The target is the chaperone modulatory protein CbpM from Gammaproteobacteria.

Target sequence: MNDVVLKISLQELCQYEGLTEQLIVDVVSYGITEPTEGHSVADWVFDTSSVYWLQKAARLYHDLDIDWVAVAMVIDLLQQKEALEERNRIIEQQLNRLLE

Starting nanobody, numbered sequentially along the chain: QVQLQESGGGLVQPGGSLRLSCAASGFTFSDKNMYWVRQAPEKGLEWVSTIFKDGDNKNYKESVKGRFTVSRDNAKNTLYLQMNSLKPEDAAQYYCATPRKGTKLFILGYRGQGTQVTVSS

Predicted complex (target, then binder):
Amino acid sequence: MNDVVLKISLQELCQYEGLTEQLIVDVVSYGITEPTEGHSVADWVFDTSSVYWLQKAARLYHDLDIDWVAVAMVIDLLQQKEALEERNRIIEQQLNRLLE
Amino acid sequence: QVQLQESGGGLVQPGGSLRLSCAASGFTFSDKNMYWVRQAPEKGLEWVSTIFKDGDNKNYKESVKGRFTVSRDNAKNTLYLQMNSLKPEDAAQYYCATPRKGTKLFILGYRGQGTQVTVSS
Repeated sequence: MNDVVLKISLQELCQYEGLTEQLIVDVVSYGITEPTEGHSVADWVFDTSSVYWLQKAARLYHDLDIDWVAVAMVIDLLQQKEALEERNRIIEQQLNRLLE
Repeated sequence: QVQLQESGGGLVQPGGSLRLSCAASGFTFSDKNMYWVRQAPEKGLEWVSTIFKDGDNKNYKESVKGRFTVSRDNAKNTLYLQMNSLKPEDAAQYYCATPRKGTKLFILGYRGQGTQVTVSS
């Protein structure tokens, strides 16, 4: 986890467009994201990087009228794709430095 | 080798109770969030409950709130589901599940063989 990652509370997340407490609870319950702190819903704290994925999950759920399992599958695949793309970019940069 | 084994299913009348158990081995149980899912005939897999590794955070499908209670005993590597006030719509094959490395999805992770819950008058 990066040292510069900021924290955001459940209450603060609920102020973002498309996010409600119940939606965030559902997203967490299906394993799409996970709080970094808190032993109860009211005390949950998340990495600020979670905002993007929570909003994408909310949009998929509401706009496509699909269930949370399907949303979880899509989000997981998107996260894996982005991770592979980033790894590819890093490897290409390392190769470019070596082949200079 | 990861193994999950569900037990405790059976035939009950409407309003009855059952307690399901899931014995886990092959991984550090106390490090994993655990899930109960179920599948009825002619229906897809349905999430029922989540319990976090700390044992304090729990959540339930709306239709089972107040009737089902998930719990875990990390010393015994066992997950439980207490099902009270059972209804015919609760009849299903019940599975415990946990994600494998490389995914957060319990649906694509480890799952046992399941235990059958049948509710009939």

All structures and outcomes here are computed rather than measured, so every effect on binding is a prediction.

Round 1 changes the binder's Asn33 to Tyr in CDR1, a mutation predicted to be harmless but of no benefit. A hydrogen bond to target Glu34 gives way to packing against the same residue, and binder Phe52 gains contact with target Trp44. The added packing may roughly repay the lost bond. The starting design remains the running best.

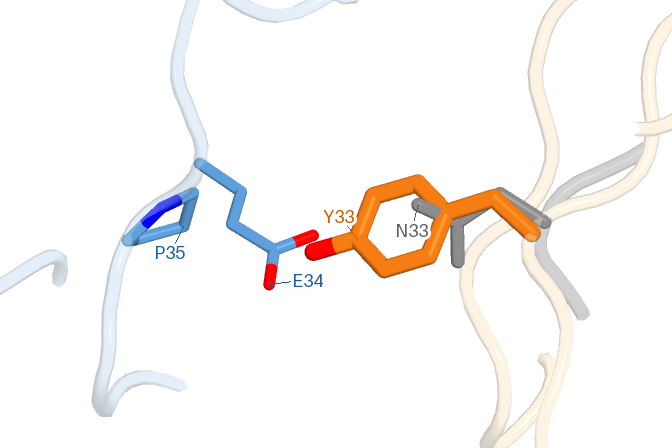
Asn33 to Tyr beside target Glu34 and Pro35, with the old side chain gray, the new one orange and target residues blue. Here and below, any dashes link polar atoms that lie close in one sampled model; the discussion ignores those that don't recur across predictions.

Round 2 changes Lys101 to Pro in CDR3, and the calculation strongly favors it. Neither residue makes a lasting contact with the target, so contacts do not explain the gain. Proline restricts the backbone and may hold the loop in a useful shape. Pro101 is carried forward.

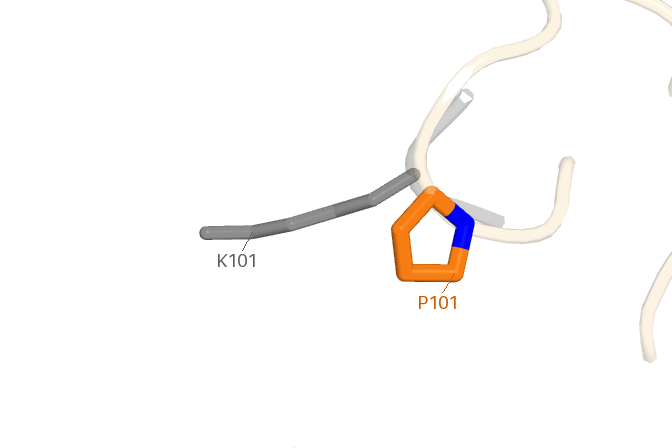
Lys101 to Pro, with no target residue near enough to be drawn.

In round 3, Phe106 to Met in CDR3 is far inferior to the running best by the score. Both side chains lie against target Tyr30, but a flexible methionine probably matches that ring less well than phenylalanine does. Elsewhere, the backbone of binder Lys104 gains a hydrogen bond to target Asp76, while binder Asp56 loses one to target His39. Phe106 stays.

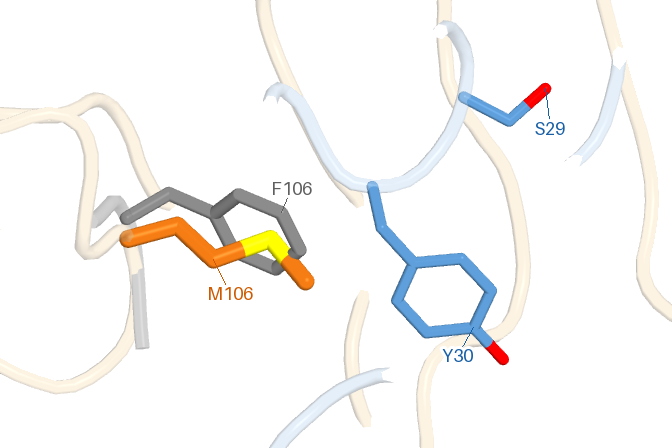
Phe106 to Met, with target Ser29 and Tyr30.

Round 4 tries Asn59 to Asp in CDR2, which is predicted to be very harmful. Aspartate keeps the hydrogen bond to target Ser29 and also packs against it, but binder Phe52 loses contact with target Pro35. Since the two side chains are nearly the same shape, a likely cost is placing a charge near the target's nonpolar Val25, Val41 and Trp44.

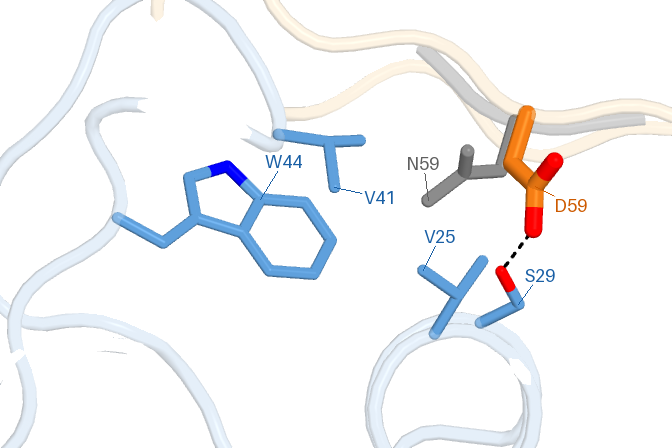
Asn59 to Asp among target Val25, Ser29, Val41 and Trp44.

Round 5 puts the opposite charge there, Asn59 to Lys, and the calculation strongly disfavors it. Asparagine bonds to target Ser29, whereas the lysine variant cannot be placed reliably on the target. Together, these two rounds suggest that the site tolerates charge of either sign poorly. Neither mutation is kept.

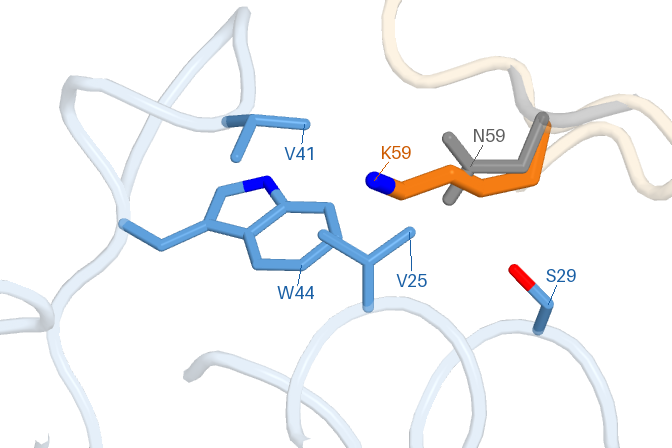
Asn59 to Lys, laid onto the earlier design's pose, with target Val25, Ser29, Val41 and Trp44.

With Phe106 to Trp in CDR3, round 6 gives a design much inferior by the score. The modeled complex is too uncertain to show what becomes of the contact with target Tyr30. The larger ring system may not fit, which would mean that aromatic character alone is insufficient. The running best is unchanged.

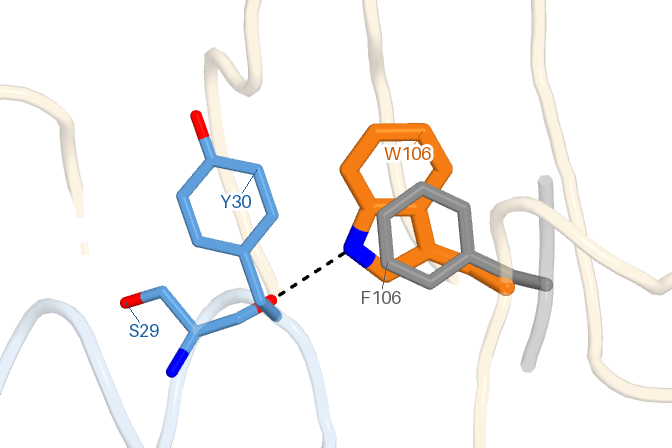
Phe106 to Trp beside target Ser29 and Tyr30.

Round 7 changes Asn57 to Gln in CDR2, and the predicted harm is large. Asparagine hydrogen-bonds to the target backbone at Gly38 and Ser40, bonds to Trp44, and rests against His39 and Trp44. Glutamine retains only the Trp44 packing, and binder Asp56 also loses its bond to target His39. One extra methylene apparently carries the amide out of register with its partners, so Asn57 stays.

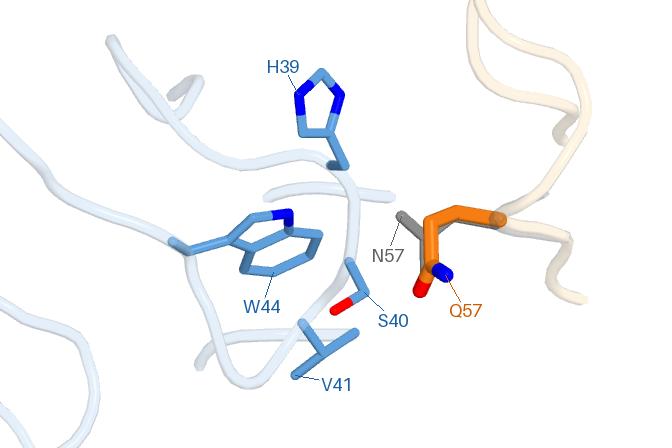
Asn57 to Gln, with the old binder laid onto the new pose, near target His39, Ser40, Val41 and Trp44.

Round 8, Phe52 to Tyr in CDR2, is heavily disfavored by the calculation. Phenylalanine sits against target Val28 and Pro35, while the variant has no dependable binding geometry. The added hydroxyl may crowd this nonpolar spot or be buried without a partner. The mutation is dropped.

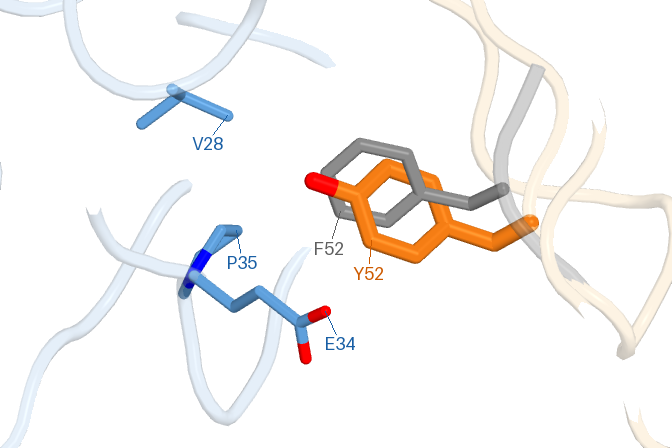
Phe52 to Tyr, with target Val28, Glu34 and Pro35.

Round 9 combines Thr103 to Gly with Lys104 to Phe in CDR3, and the pair is predicted to be very harmful. In the running best, Thr103 hydrogen-bonds to target Asp76, and Lys104 only grazes target Gly31, Ile32, Thr33 and Asp76. The variant's placement is uncertain. Glycine removes a hydroxyl and may loosen the loop, while phenylalanine removes a positive charge near an acid, but their effects cannot be separated. Both are discarded.

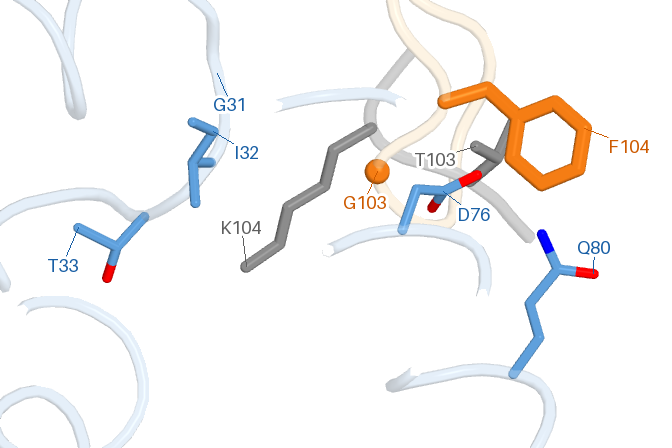
Thr103 to Gly and Lys104 to Phe, with target Gly31, Ile32, Thr33, Asp76 and Gln80.

Round 10 changes Thr103 to Tyr, and by the score the result is far inferior. Tyrosine leans on target Gln80 instead of bonding to Asp76. Both side chains carry a hydroxyl, but the short threonine probably holds it at the distance the carboxylate needs. Thr103 is retained.

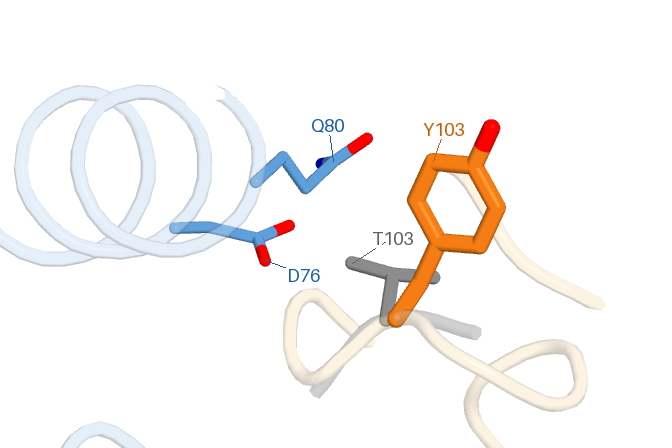
Thr103 to Tyr near target Asp76 and Gln80.

In round 11, Tyr35 to Met in CDR1 is strongly disfavored by the calculation. Tyrosine makes only glancing contact with target Ser29 and Gly31, and the variant yields no trustworthy complex. Such light contacts do not explain so large a loss, though the ring may support neighboring binder loops. Tyr35 stays.

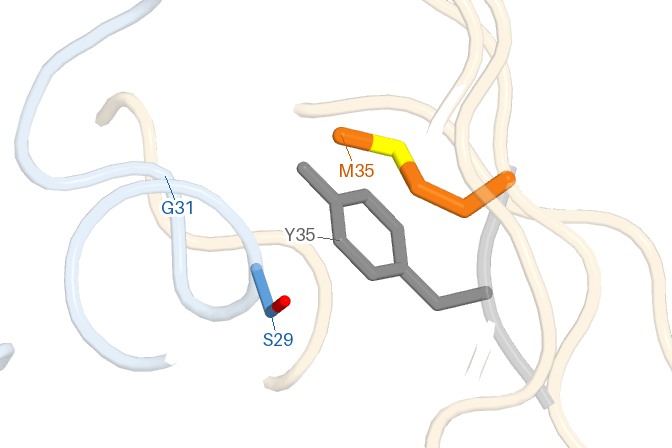
Tyr35 to Met, with target Ser29 and Gly31.

Round 12 pairs Phe52 to Leu with Asn59 to Tyr in CDR2, a combination predicted to be helpful. Leucine keeps the contact with target Pro35 but gives up Val28. Tyrosine trades the hydrogen bond to target Ser29 for packing against Val25, Val41 and Trp44, while binder Asn57 loses its bond to the target's Ser40 backbone. Covering that nonpolar patch with an uncharged ring plausibly outweighs the losses, although neither mutation is tested alone. Both enter the running best.

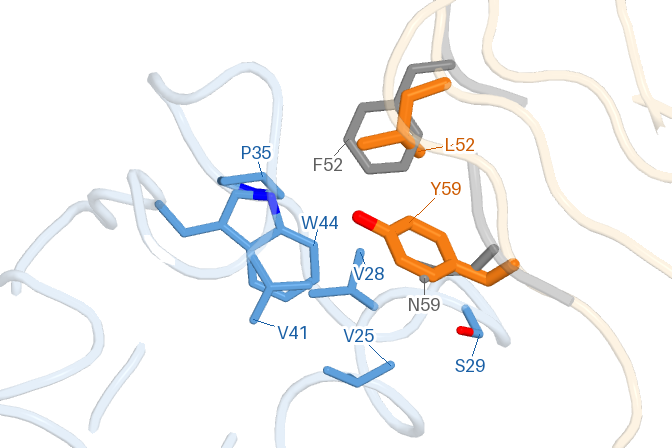
Phe52 to Leu and Asn59 to Tyr, with target Val25, Val28, Ser29, Pro35, Val41 and Trp44.

Round 13 tries Phe106 to Leu in CDR3, which is much inferior by the score. Leucine loses target Tyr30 and finds no other stable partner, and binder Ile107 loses contact with target Val69. New contacts do not compensate: binder Tyr35 and Tyr59 meet target Gly31 and Ser29, respectively, and binder Lys104 bonds to the target's Ile32 backbone. Leucine seems to lack the reach and flat face of phenylalanine, which is kept.

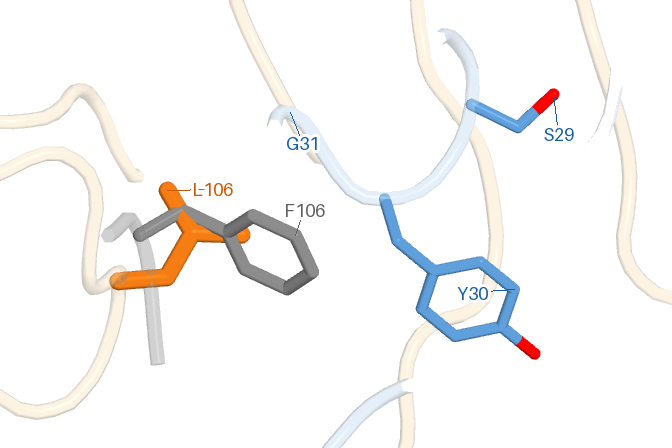
Phe106 to Leu beside target Ser29, Tyr30 and Gly31.

Round 14 joins Tyr59 to Trp in CDR2 with Phe106 to Met in CDR3, and the calculation disfavors the pair by a wide margin. The model is too unsure to show whether packing survives at target Val25, Val41 and Trp44, or at Tyr30. Met106 alone is predicted to be very harmful in round 3, so this result says little about Trp59 itself. The running best stands.

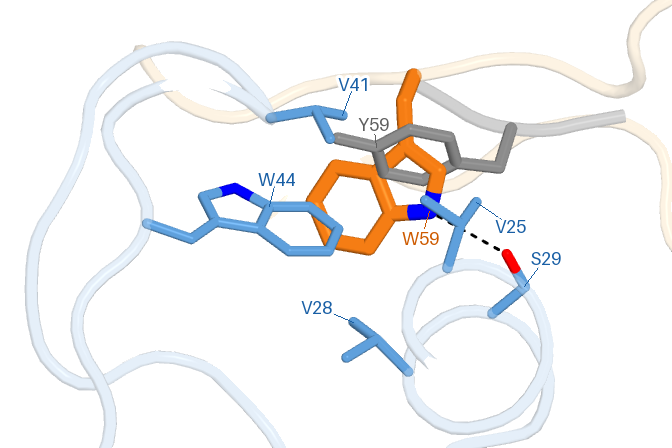
Tyr59 to Trp among target Val25, Val28, Ser29, Val41 and Trp44.

In round 15, Asp56 to Tyr in CDR2 is superior to the running best by the score. Aspartate both touches and hydrogen-bonds to target His39. Tyrosine keeps only the packing, but binder Asp54 now supplies a hydrogen bond to that histidine. The gain may come from this division of labor, with a ring covering His39 while a neighbor satisfies its polar group. Tyr56 is carried forward.

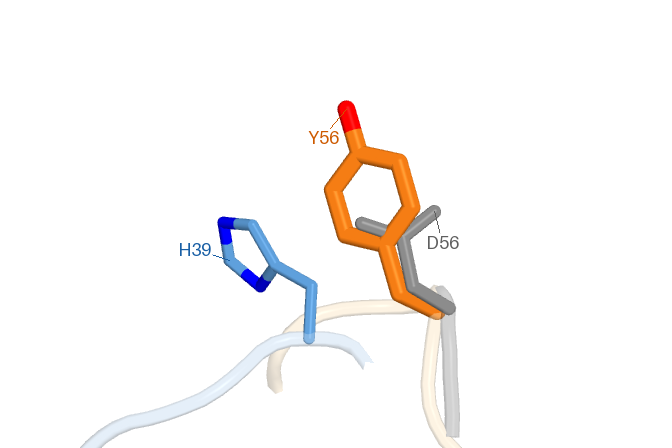
Asp56 to Tyr beside target His39.

Round 16 changes Leu52 to Ile in CDR2 and is predicted to be very harmful. Isoleucine loses target Pro35 and holds no consistent contact in its place. Binder Asp54 loses its bond to target His39, and binder Tyr59 leaves target Val41 while gaining Val28 and Ser29. Branching closer to the backbone probably prevents the side chain from reaching Pro35 and disturbs its neighbors. Leu52 stays.

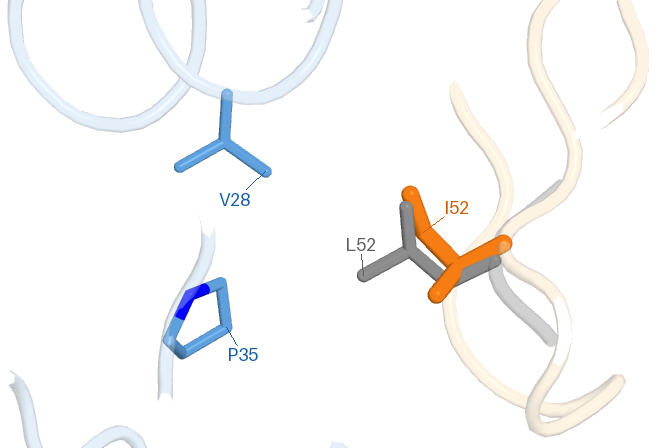
Leu52 to Ile, with target Val28 and Pro35.

The best design overall comes from round 15 and carries Phe52 to Leu, Asp56 to Tyr, Asn59 to Tyr and Lys101 to Pro. It is far superior to the start by the score, and its interface is predicted with confidence.

Final sequence: QVQLQESGGGLVQPGGSLRLSCAASGFTFSDKNMYWVRQAPEKGLEWVSTILKDGYNKYYKESVKGRFTVSRDNAKNTLYLQMNSLKPEDAAQYYCATPRPGTKLFILGYRGQGTQVTVSS

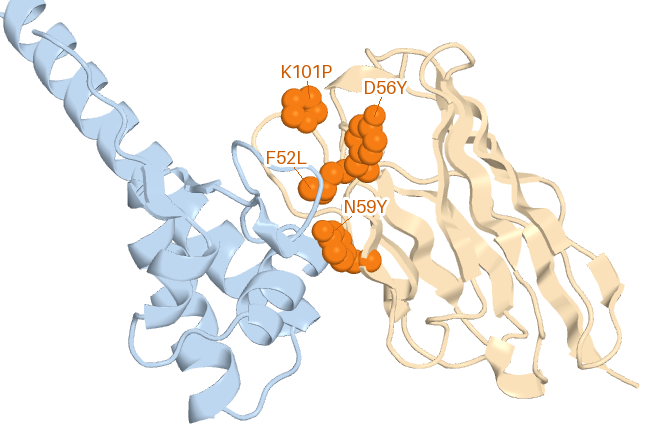
The final complex, with the target pale blue, the binder pale orange and side chains that differ from the start as orange spheres.

The predictions favor a binder that grips CbpM mainly through CDR2 and CDR3. In CDR2, they favor an uncharged ring, Tyr59, over target Val25, Val41 and Trp44, together with nonpolar Leu52 against target Pro35. Binder Tyr56 and Asp54 give target His39 a packing surface and a hydrogen bond, and the short amide of Asn57 reaches target Trp44 and the Gly38 backbone.

In CDR3, they favor phenylalanine at 106 against target Tyr30, a short hydroxyl side chain at 103 for target Asp76, and proline at 101, perhaps for loop shape. Binder Leu105 and Ile107 cover target Val69, Ala72, Met73 and Asp76, and binder Trp47 and Thr50 meet the target around Ser29 and Tyr30, though these positions are untested. Binder position 33 accepts either asparagine or tyrosine beside target Glu34.

The calculations argue against a charge at binder position 59, tyrosine or isoleucine at 52, a longer amide at 57, a bulky ring at 103, methionine at 35, and methionine, leucine or tryptophan at 106. Several of these look conservative, so at this interface side-chain length and shape appear to matter as much as chemical class.